Tuning a helical minibinder against a Caldisericota rubrerythrin domain

The starting design was a 77-residue minibinder that laid two helices against its target, a rubrerythrin diiron-binding domain-containing protein from Caldisericota. The structures and all effects on binding were a computer model's educated guesses, not measurements.

Target sequence: MDKRQSILVEAMEIELNGIELYKSASEKTDDSQARKAFMFLSNEELKHYNTLKKIFDSISKGNGFKIELPIFEVPSFDKIFSDDFRANLKGKNFEFSAISTGMLLEKASINFYRKQKENSITEKEKELFETLEKWEEEHLRILERDYNDIKEKFWIDNKFYPF

Starting binder: MLTPEQEKKYEELLDELHEYSLKSIIEALEEFKKLGVSPEELRKQYGAMLEAFAAKSQVIDDFFDEVEKENDEAENQ

Folding the sequences together gives this model.
């Protein structure tokens, strides 16, 4: 398998993890605002996955590294969780679990795309991975806003892993 | 309002939950690399992982219940 295709497979695996994490969170939360936000995040990861798959398929067909980025939507929400959630955290352990897990997965995605951007040989590869890095940074920012209201600084500052 | 001792306990509980979640995510990512896991099975695995973390995080609810009890005792002095 082409080295570029191996990297794309790793990227698609990370995106699929994000798709299914956020879809599972959306299906299980009782907070209707969070449900919509998690579905939005899942659909964003699906756009990343489909972009990567199209590039993978293009290489397989002998057409090279062709990028067709989808038009992605700006989130219509500033906060994942309702004001009611933030006022009373007792009994909201599932939602805390979802946001904490999502932040870790986004950090893993950011680190992966940053590494691939730095290792890219062509400007098209660099542009792809920089774009995906920025998209995942936006997702992390969304999650961090609500997490910081709940707050544990330790989750963000001390537990980076390289990917 | 947390006392310094209560703050230290809270931070320790959050550290333990963070380590648990981080280990769970690493394991999930490694399991998916086997490529034998369908999207629906992966979704079930994430659902189970989120529920397990939520159950583990019950220690935070218990901590705040204890803080409330301690504060009530201090106010009754």
């Amino acid at each position: 398998m082409d080295k570029r295709q191996s990297i794309l497979v790793e990227a698609m695996e990370i995106e699929l993890n994000g798709i299914e994490l956020y879809k599972s969170a959306s299906e299980k939360t009782d907070d209707s605002q969070a449900r919509k936000a998690f579905m939005f995040l899942s659909n964003e990861e699906l756009k990343h996955y489909n972009t990567l798959k199209k590039i993978f398929d293009s290489i397989s067909k002998g057409n090279g590294f062709k990028i067709e980025l989808p038009i992605f939507e700006v989130p219509s929400f500033d906060k994942i969780f309702s004001d009611d959630f933030r006022a009373n955290l007792k009994g909201k352990n599932f939602e805390f679990s979802a946001i904490s897990t999502g932040m870790l997965l986004e950090k893993a995605s950011i680190n992966f795309y940053r590494k691939q951007k730095e290792n890219s040989i062509t400007e098209k590869e660099k542009e792809l991975f920089e774009t995906l890095e920025k998209w995942e940074e936006e997702h992390l920012r969304i999650l961090e806003r609500d997490y910081n209201d709940i707050k544990e600084k330790f989750w963000i500052d001390n537990k980076f892993y390289p990917f | 309002m947390l006392t310094p001792e209560q703050e230290k306990k809270y931070e320790e509980l959050l550290d333990e939950l963070h380590e648990y979640s981080l280990k769970s995510i690493i394991e999930a990512l490694e399991e998916f690399k086997k490529l034998g896991v369908s999207p629906e099975e992966l979704r079930k695995q994430y659902g189970a992982m989120l529920e397990a973390f939520a159950a583990k995080s019950q220690v935070i609810d218990d901590f705040f219940d204890e803080v409330e009890k301690e504060n009530d005792e201090a106010e009754n002095q």

The binder's first helix rested on target residues including Leu104, Leu105 and Trp155. Its second ran from target Leu16 and Glu20, past Phe94 and Phe96, to Lys90. Each mutant was made from, and compared with, the best design so far, called the parent sequence.

1. The first mutant changed binder Glu51 to Asn and Phe53 to Met. Glu51 had formed a salt bridge with target Lys28 and touched Phe94, while Phe53 had rested on target Phe96, Ser97 and Ser100. The pair seemed to diminish predicted affinity sharply, and no reliable pose emerged. Losing a charge pair and an aromatic ring could each have hurt, but their shares could not be separated.

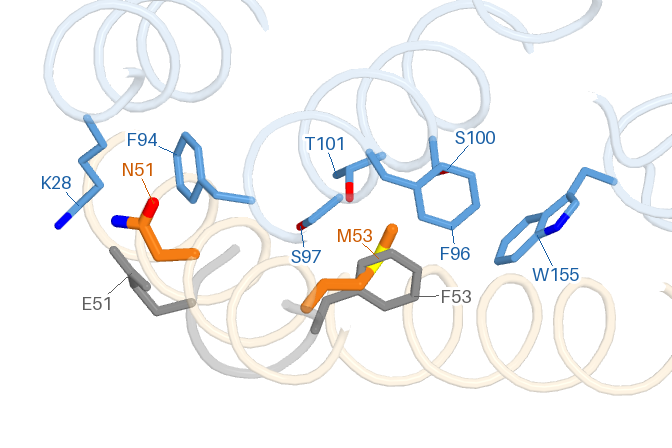
Glu51 to Asn and Phe53 to Met, overlaid on the parent pose near target Lys28, Phe94 and Phe96, with old side chains gray, new ones orange and target residues blue. Each close-up shows one of several predicted models, with close polar atoms joined by dashes; the description keeps to bonds found in a majority of the models.

2. Next, binder Ser21, which lay against target Trp155, went to Ala, and Phe53 went to Leu at the Phe96 patch. The computed verdict was that binding worsened. The model could not place this binder with confidence, leaving it unclear whether the missing hydroxyl or the missing ring mattered more.

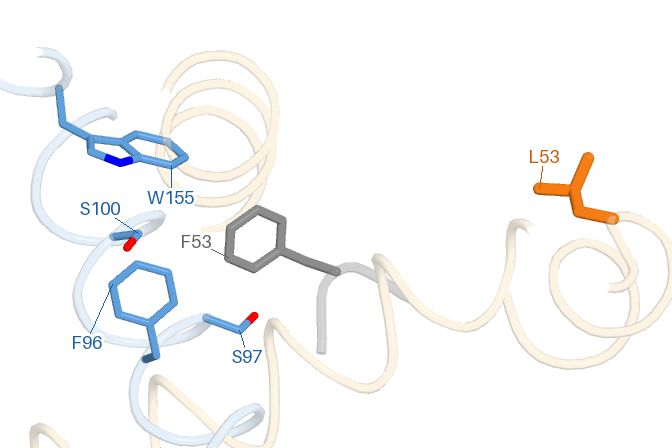
Phe53 to Leu, overlaid on the parent pose by target Phe96, Ser97 and Ser100.

3. This mutant combined binder Tyr10 to Asn with Asp65 to Phe. Tyr10 had only grazed target Ile150 and Lys151, while Asp65 had paired with target Lys90. In silico, affinity fell far below that of the parent sequence, with no trustworthy pose. Phe could not keep the salt bridge, and Asn suits helices poorly, so either might have been responsible.

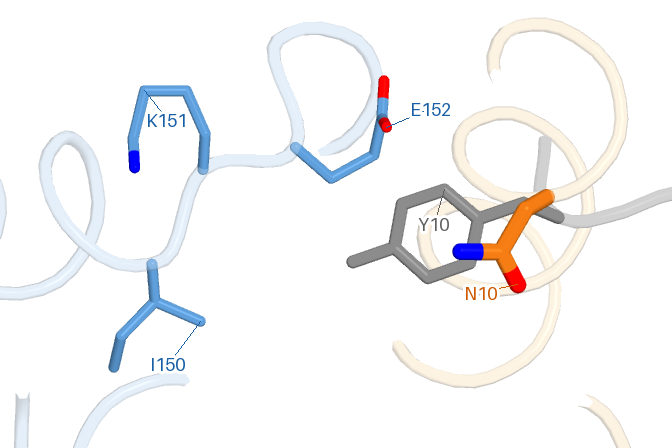
Tyr10 to Asn, overlaid on the parent pose near target Ile150, Lys151 and Glu152.

4. Binder Phe53 to Leu was then tried alone, taking the ring away from target Phe96, Ser97 and Ser100. The predicted strength of binding shrank, and the pose was again uncertain. This replacement was therefore enough to cause a loss by itself. The patch probably preferred a broad, flat ring to a branched aliphatic group.

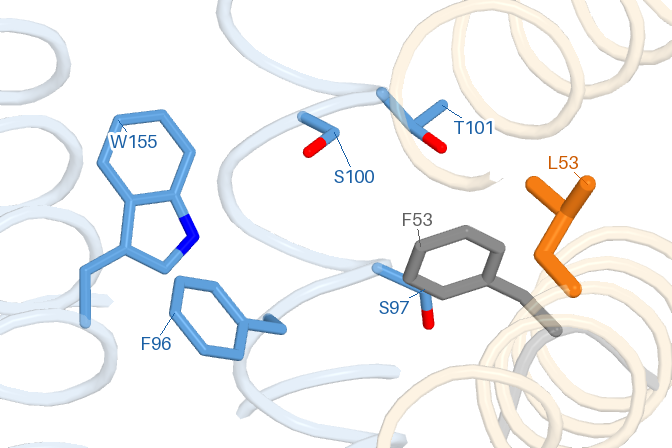
Phe53 to Leu beside target Phe96, Ser97, Ser100 and Thr101.

5. Binder Asp15 went to Gln and Met49 to Ala, where the old residues had just brushed target Phe154 and Thr101, respectively. Modelled affinity was greatly diminished versus the parent sequence, and no dependable pose was found. Such faint contacts did not explain the drop.

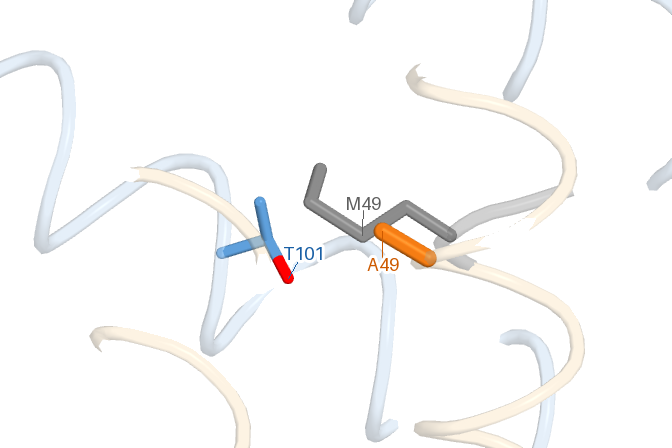
Met49 to Ala, overlaid on the parent pose next to target Thr101.

6. Here the replacements were binder Arg43 to Lys and Asp65 to Glu. Arg43 had made salt bridges with target Glu20 and Glu27 while lying against Ser24 and the like-charged Lys23, and Asp65 had paired with target Lys90. The combination seemed to reduce predicted affinity and left the pose unsettled. Both charges were preserved, so reach or geometry may have mattered at one or both sites.

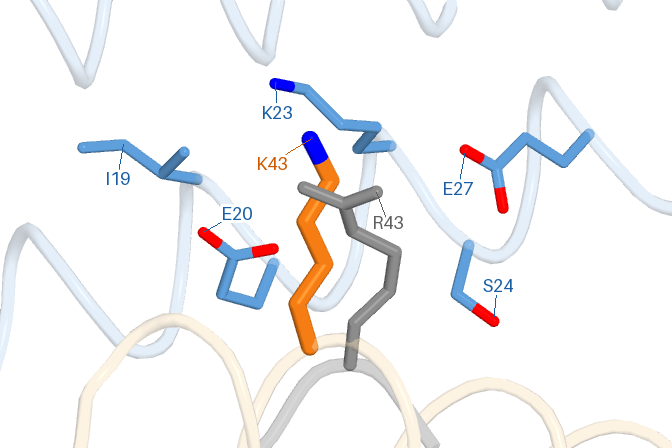
Arg43 to Lys, overlaid on the parent pose among target Glu20, Lys23, Ser24 and Glu27.

7. Binder Arg43 to Lys, facing the same glutamates, was next paired with Leu22 to Gly, which removed a side chain resting on target Leu104. The computed verdict was much worse binding, without a credible pose. Glycine may have loosened the first helix, although neither replacement was tested alone.

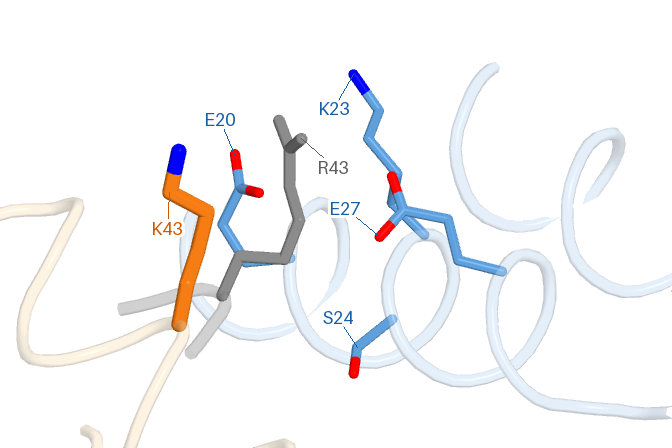
Arg43 to Lys, superimposed on the parent pose near target Glu20, Lys23, Ser24 and Glu27.

8. Binder Leu42, which sat against target Leu16, Asn17 and Glu20, went to Arg. In silico, affinity improved greatly over the parent sequence. Arg42 still packed against Leu16 and Glu20, and added a salt bridge to target Glu13 and a hydrogen bond to Asn17. Its long stem apparently did the leucine's job while its charged tip suited the acidic surroundings. Further along, binder Ser57 traded a hydrogen bond to target Asn93 for contact with Phe96. This mutant became the parent sequence.

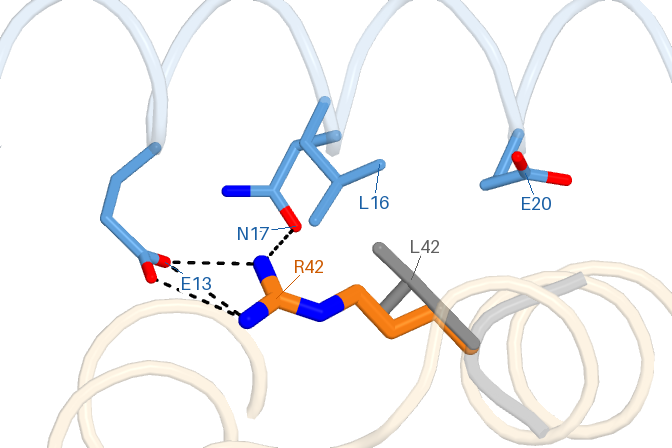
Leu42 to Arg among target Glu13, Leu16, Asn17 and Glu20.

9. Binder Leu29, which touched target Asn17, Leu105 and Phe163, went to Gln. Predicted affinity stayed about level with the parent sequence. Gln29 kept only the Asn17 contact, and a few others lapsed, including the salt bridge from binder Asp65 to target Lys90. That suggested those contacts were not essential. The replacement was not kept.

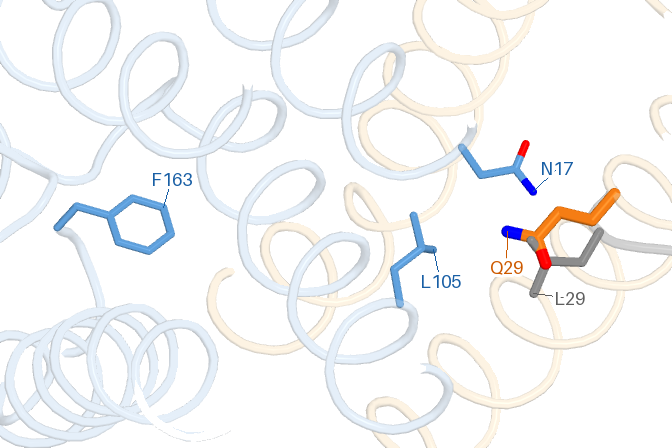
Leu29 to Gln near target Asn17, Leu105 and Phe163.

10. This mutant changed binder Ile25 to Leu and Ile60 to Leu. Ile25 had packed against target Leu104 and Leu105, whereas Ile60 had scarcely reached target Leu89. The predicted strength of binding grew. Leu25 kept the same partners, Leu60 settled against target Phe96, and binder Leu22 picked up contact with target Leu104. Better hydrophobic fit or leucine's greater liking for helices could have helped, but neither replacement could be credited alone. Both entered the parent sequence.

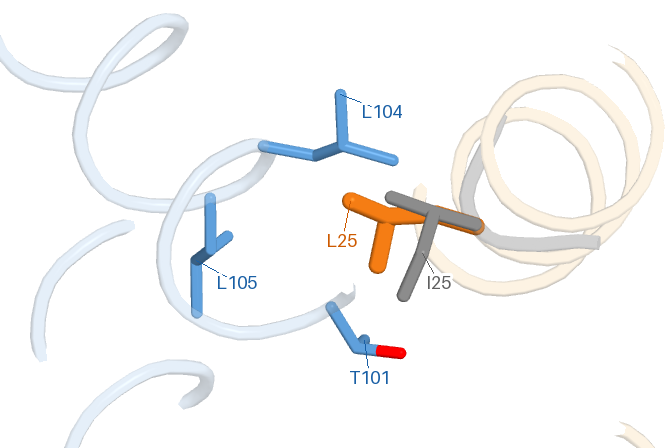
Ile25 to Leu by target Thr101, Leu104 and Leu105.

11. Binder Leu2, in a loop touching target Trp155, went to Thr, and Ser57 went to Tyr. In this parent sequence, Ser57 had hydrogen-bonded to target Asn93 and touched Phe96. Modelled affinity was diminished. Thr2 still met Trp155, and Tyr57 packed on Asn93 and Phe96 with a hydrogen bond to target Ser100. However, binder Phe53 left its usual patch for target Thr101. The tyrosine may have crowded it out, though Thr2 could also have contributed.

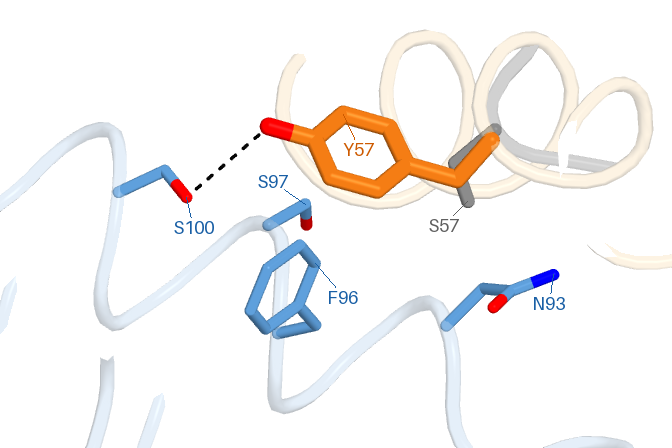
Ser57 to Tyr among target Asn93, Phe96, Ser97 and Ser100.

12. Binder Gly47, whose backbone hydrogen-bonded to target Ser24, went to Tyr. This seemed to lower predicted affinity. Tyr47 reached target Lys28 and Phe94, hydrogen-bonding to the lysine, but the backbone bonds from binder positions 43 and 47 to Ser24 both disappeared. The ring probably prevented the helices from approaching as closely.

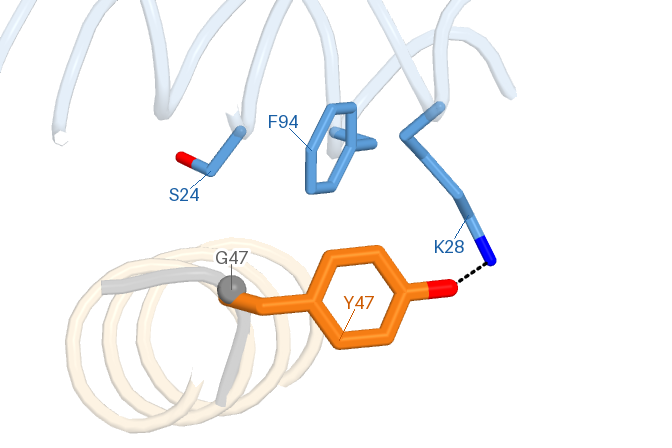
Gly47 to Tyr near target Ser24, Lys28 and Phe94.

13. Binder Arg42 went to Glu, at the site contacting target Glu13, Leu16, Asn17 and Glu20. The computed verdict was far worse binding. Glu42 touched only Glu20, while binder Tyr46 lost its hydrogen bond to target Asn17 and Phe53 lost contact with target Phe96. A negative charge was presumably repelled by the neighbouring glutamates.

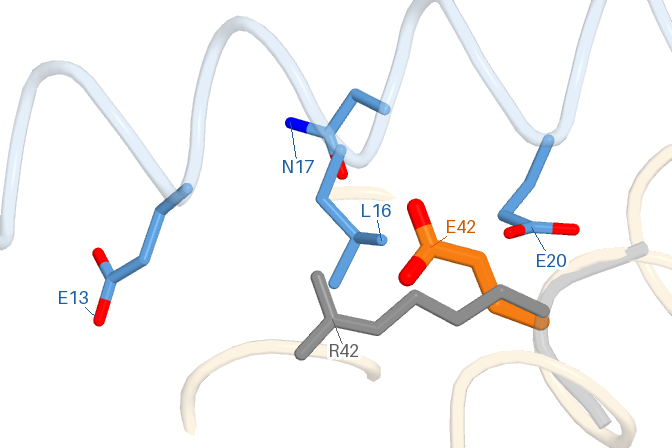
Arg42 to Glu among target Glu13, Leu16, Asn17 and Glu20.

14. This mutant changed binder Arg42 to Lys and Arg43 to Gly, where the arginines had paired with target Glu13 and with Glu20 and Glu27, respectively. In silico, affinity declined relative to the parent sequence. Lys42 reproduced the arginine's contacts, but Gly43 kept only the backbone bond to target Ser24, and binder Pro39 slipped off target Leu16. The lost Arg43 side chain was the likelier cause, though it was not isolated.

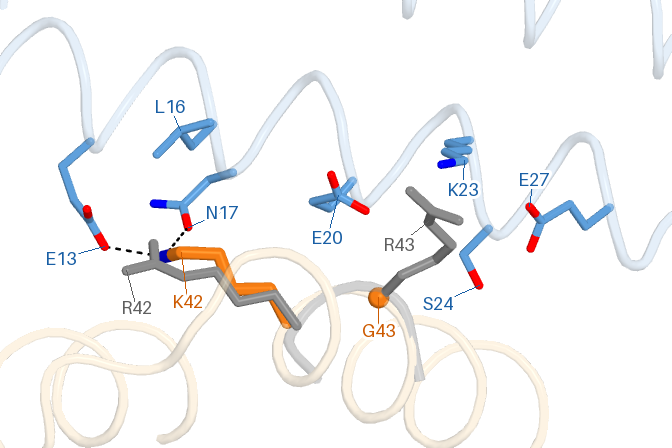
Arg42 to Lys and Arg43 to Gly facing target Glu13, Asn17, Glu20, Ser24 and Glu27.

15. Binder Leu22, resting on target Leu104, went to Glu, and Glu75, which skimmed target Phe160, went to Leu. The predicted strength of binding persisted at about the same level. Glu22 hardly reached Leu104, and Leu75 found no lasting partner, so both sites appeared peripheral. Neither replacement was carried forward.

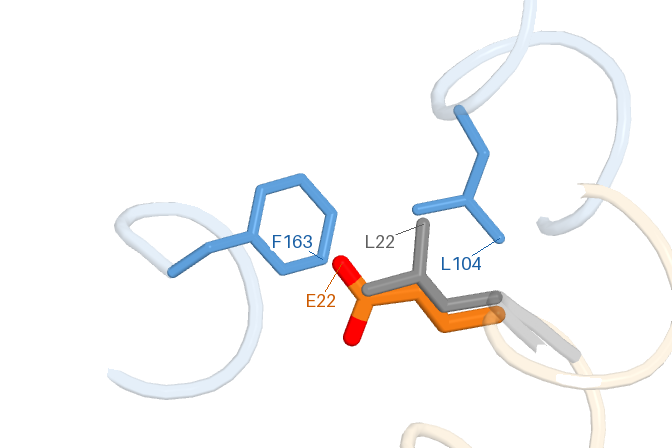
Leu22 to Glu near target Leu104 and Phe163.

16. Binder Ala54, tucked against target Asn93 and Phe94, went to Leu. Modelled affinity was severely diminished versus the parent sequence. Leu54 touched only Asn93, binder Glu51 lost contact with target Phe94, and binder Leu50 lost its backbone bond to target Ser97 and its packing on Thr101. The space was probably too tight for leucine, which shifted the neighbouring turn of helix.

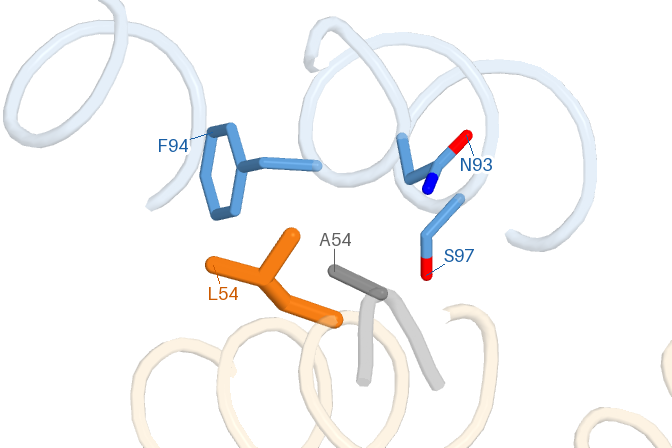
Ala54 to Leu beside target Asn93, Phe94 and Ser97.

The best design overall was mutant 10, carrying Leu42 to Arg, Ile25 to Leu and Ile60 to Leu. It was predicted to bind far better than the start, with a confidently modelled interface.

Final binder: MLTPEQEKKYEELLDELHEYSLKSLIEALEEFKKLGVSPEERRKQYGAMLEAFAAKSQVLDDFFDEVEKENDEAENQ

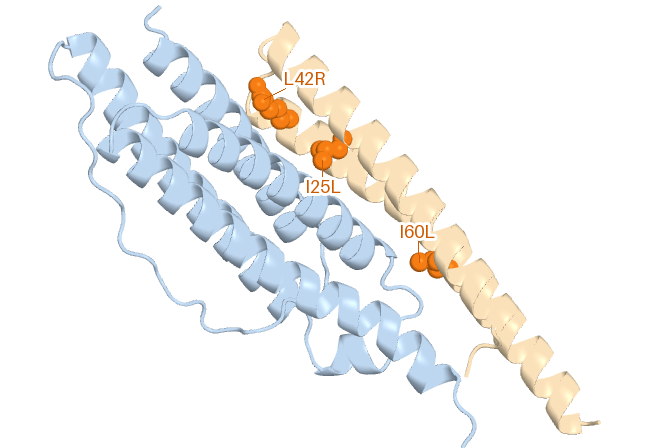
The final complex, with the target pale blue, the binder pale orange and side chains that differ from the start as orange spheres.

The predictions favored a binder anchored mainly by its second helix. Position 42 did best with a long, positive side chain reaching target Glu13 and Asn17, alongside Arg43 facing Glu20 and Glu27. They also favored aromatic Phe53 against target Phe96, and leucines at 25 and 60 taken together. Binder Tyr46 and Leu50 lay centrally, against target Asn17 and Phe94 respectively, but were never varied, while positions 22, 29 and 75 tolerated the polarity swaps tried, apart from the mutant containing Gly22. The predictions argued against a negative charge at 42, losing the ring at 53, and bulk at the close-fitting positions 47 and 54, and probably at 57 too.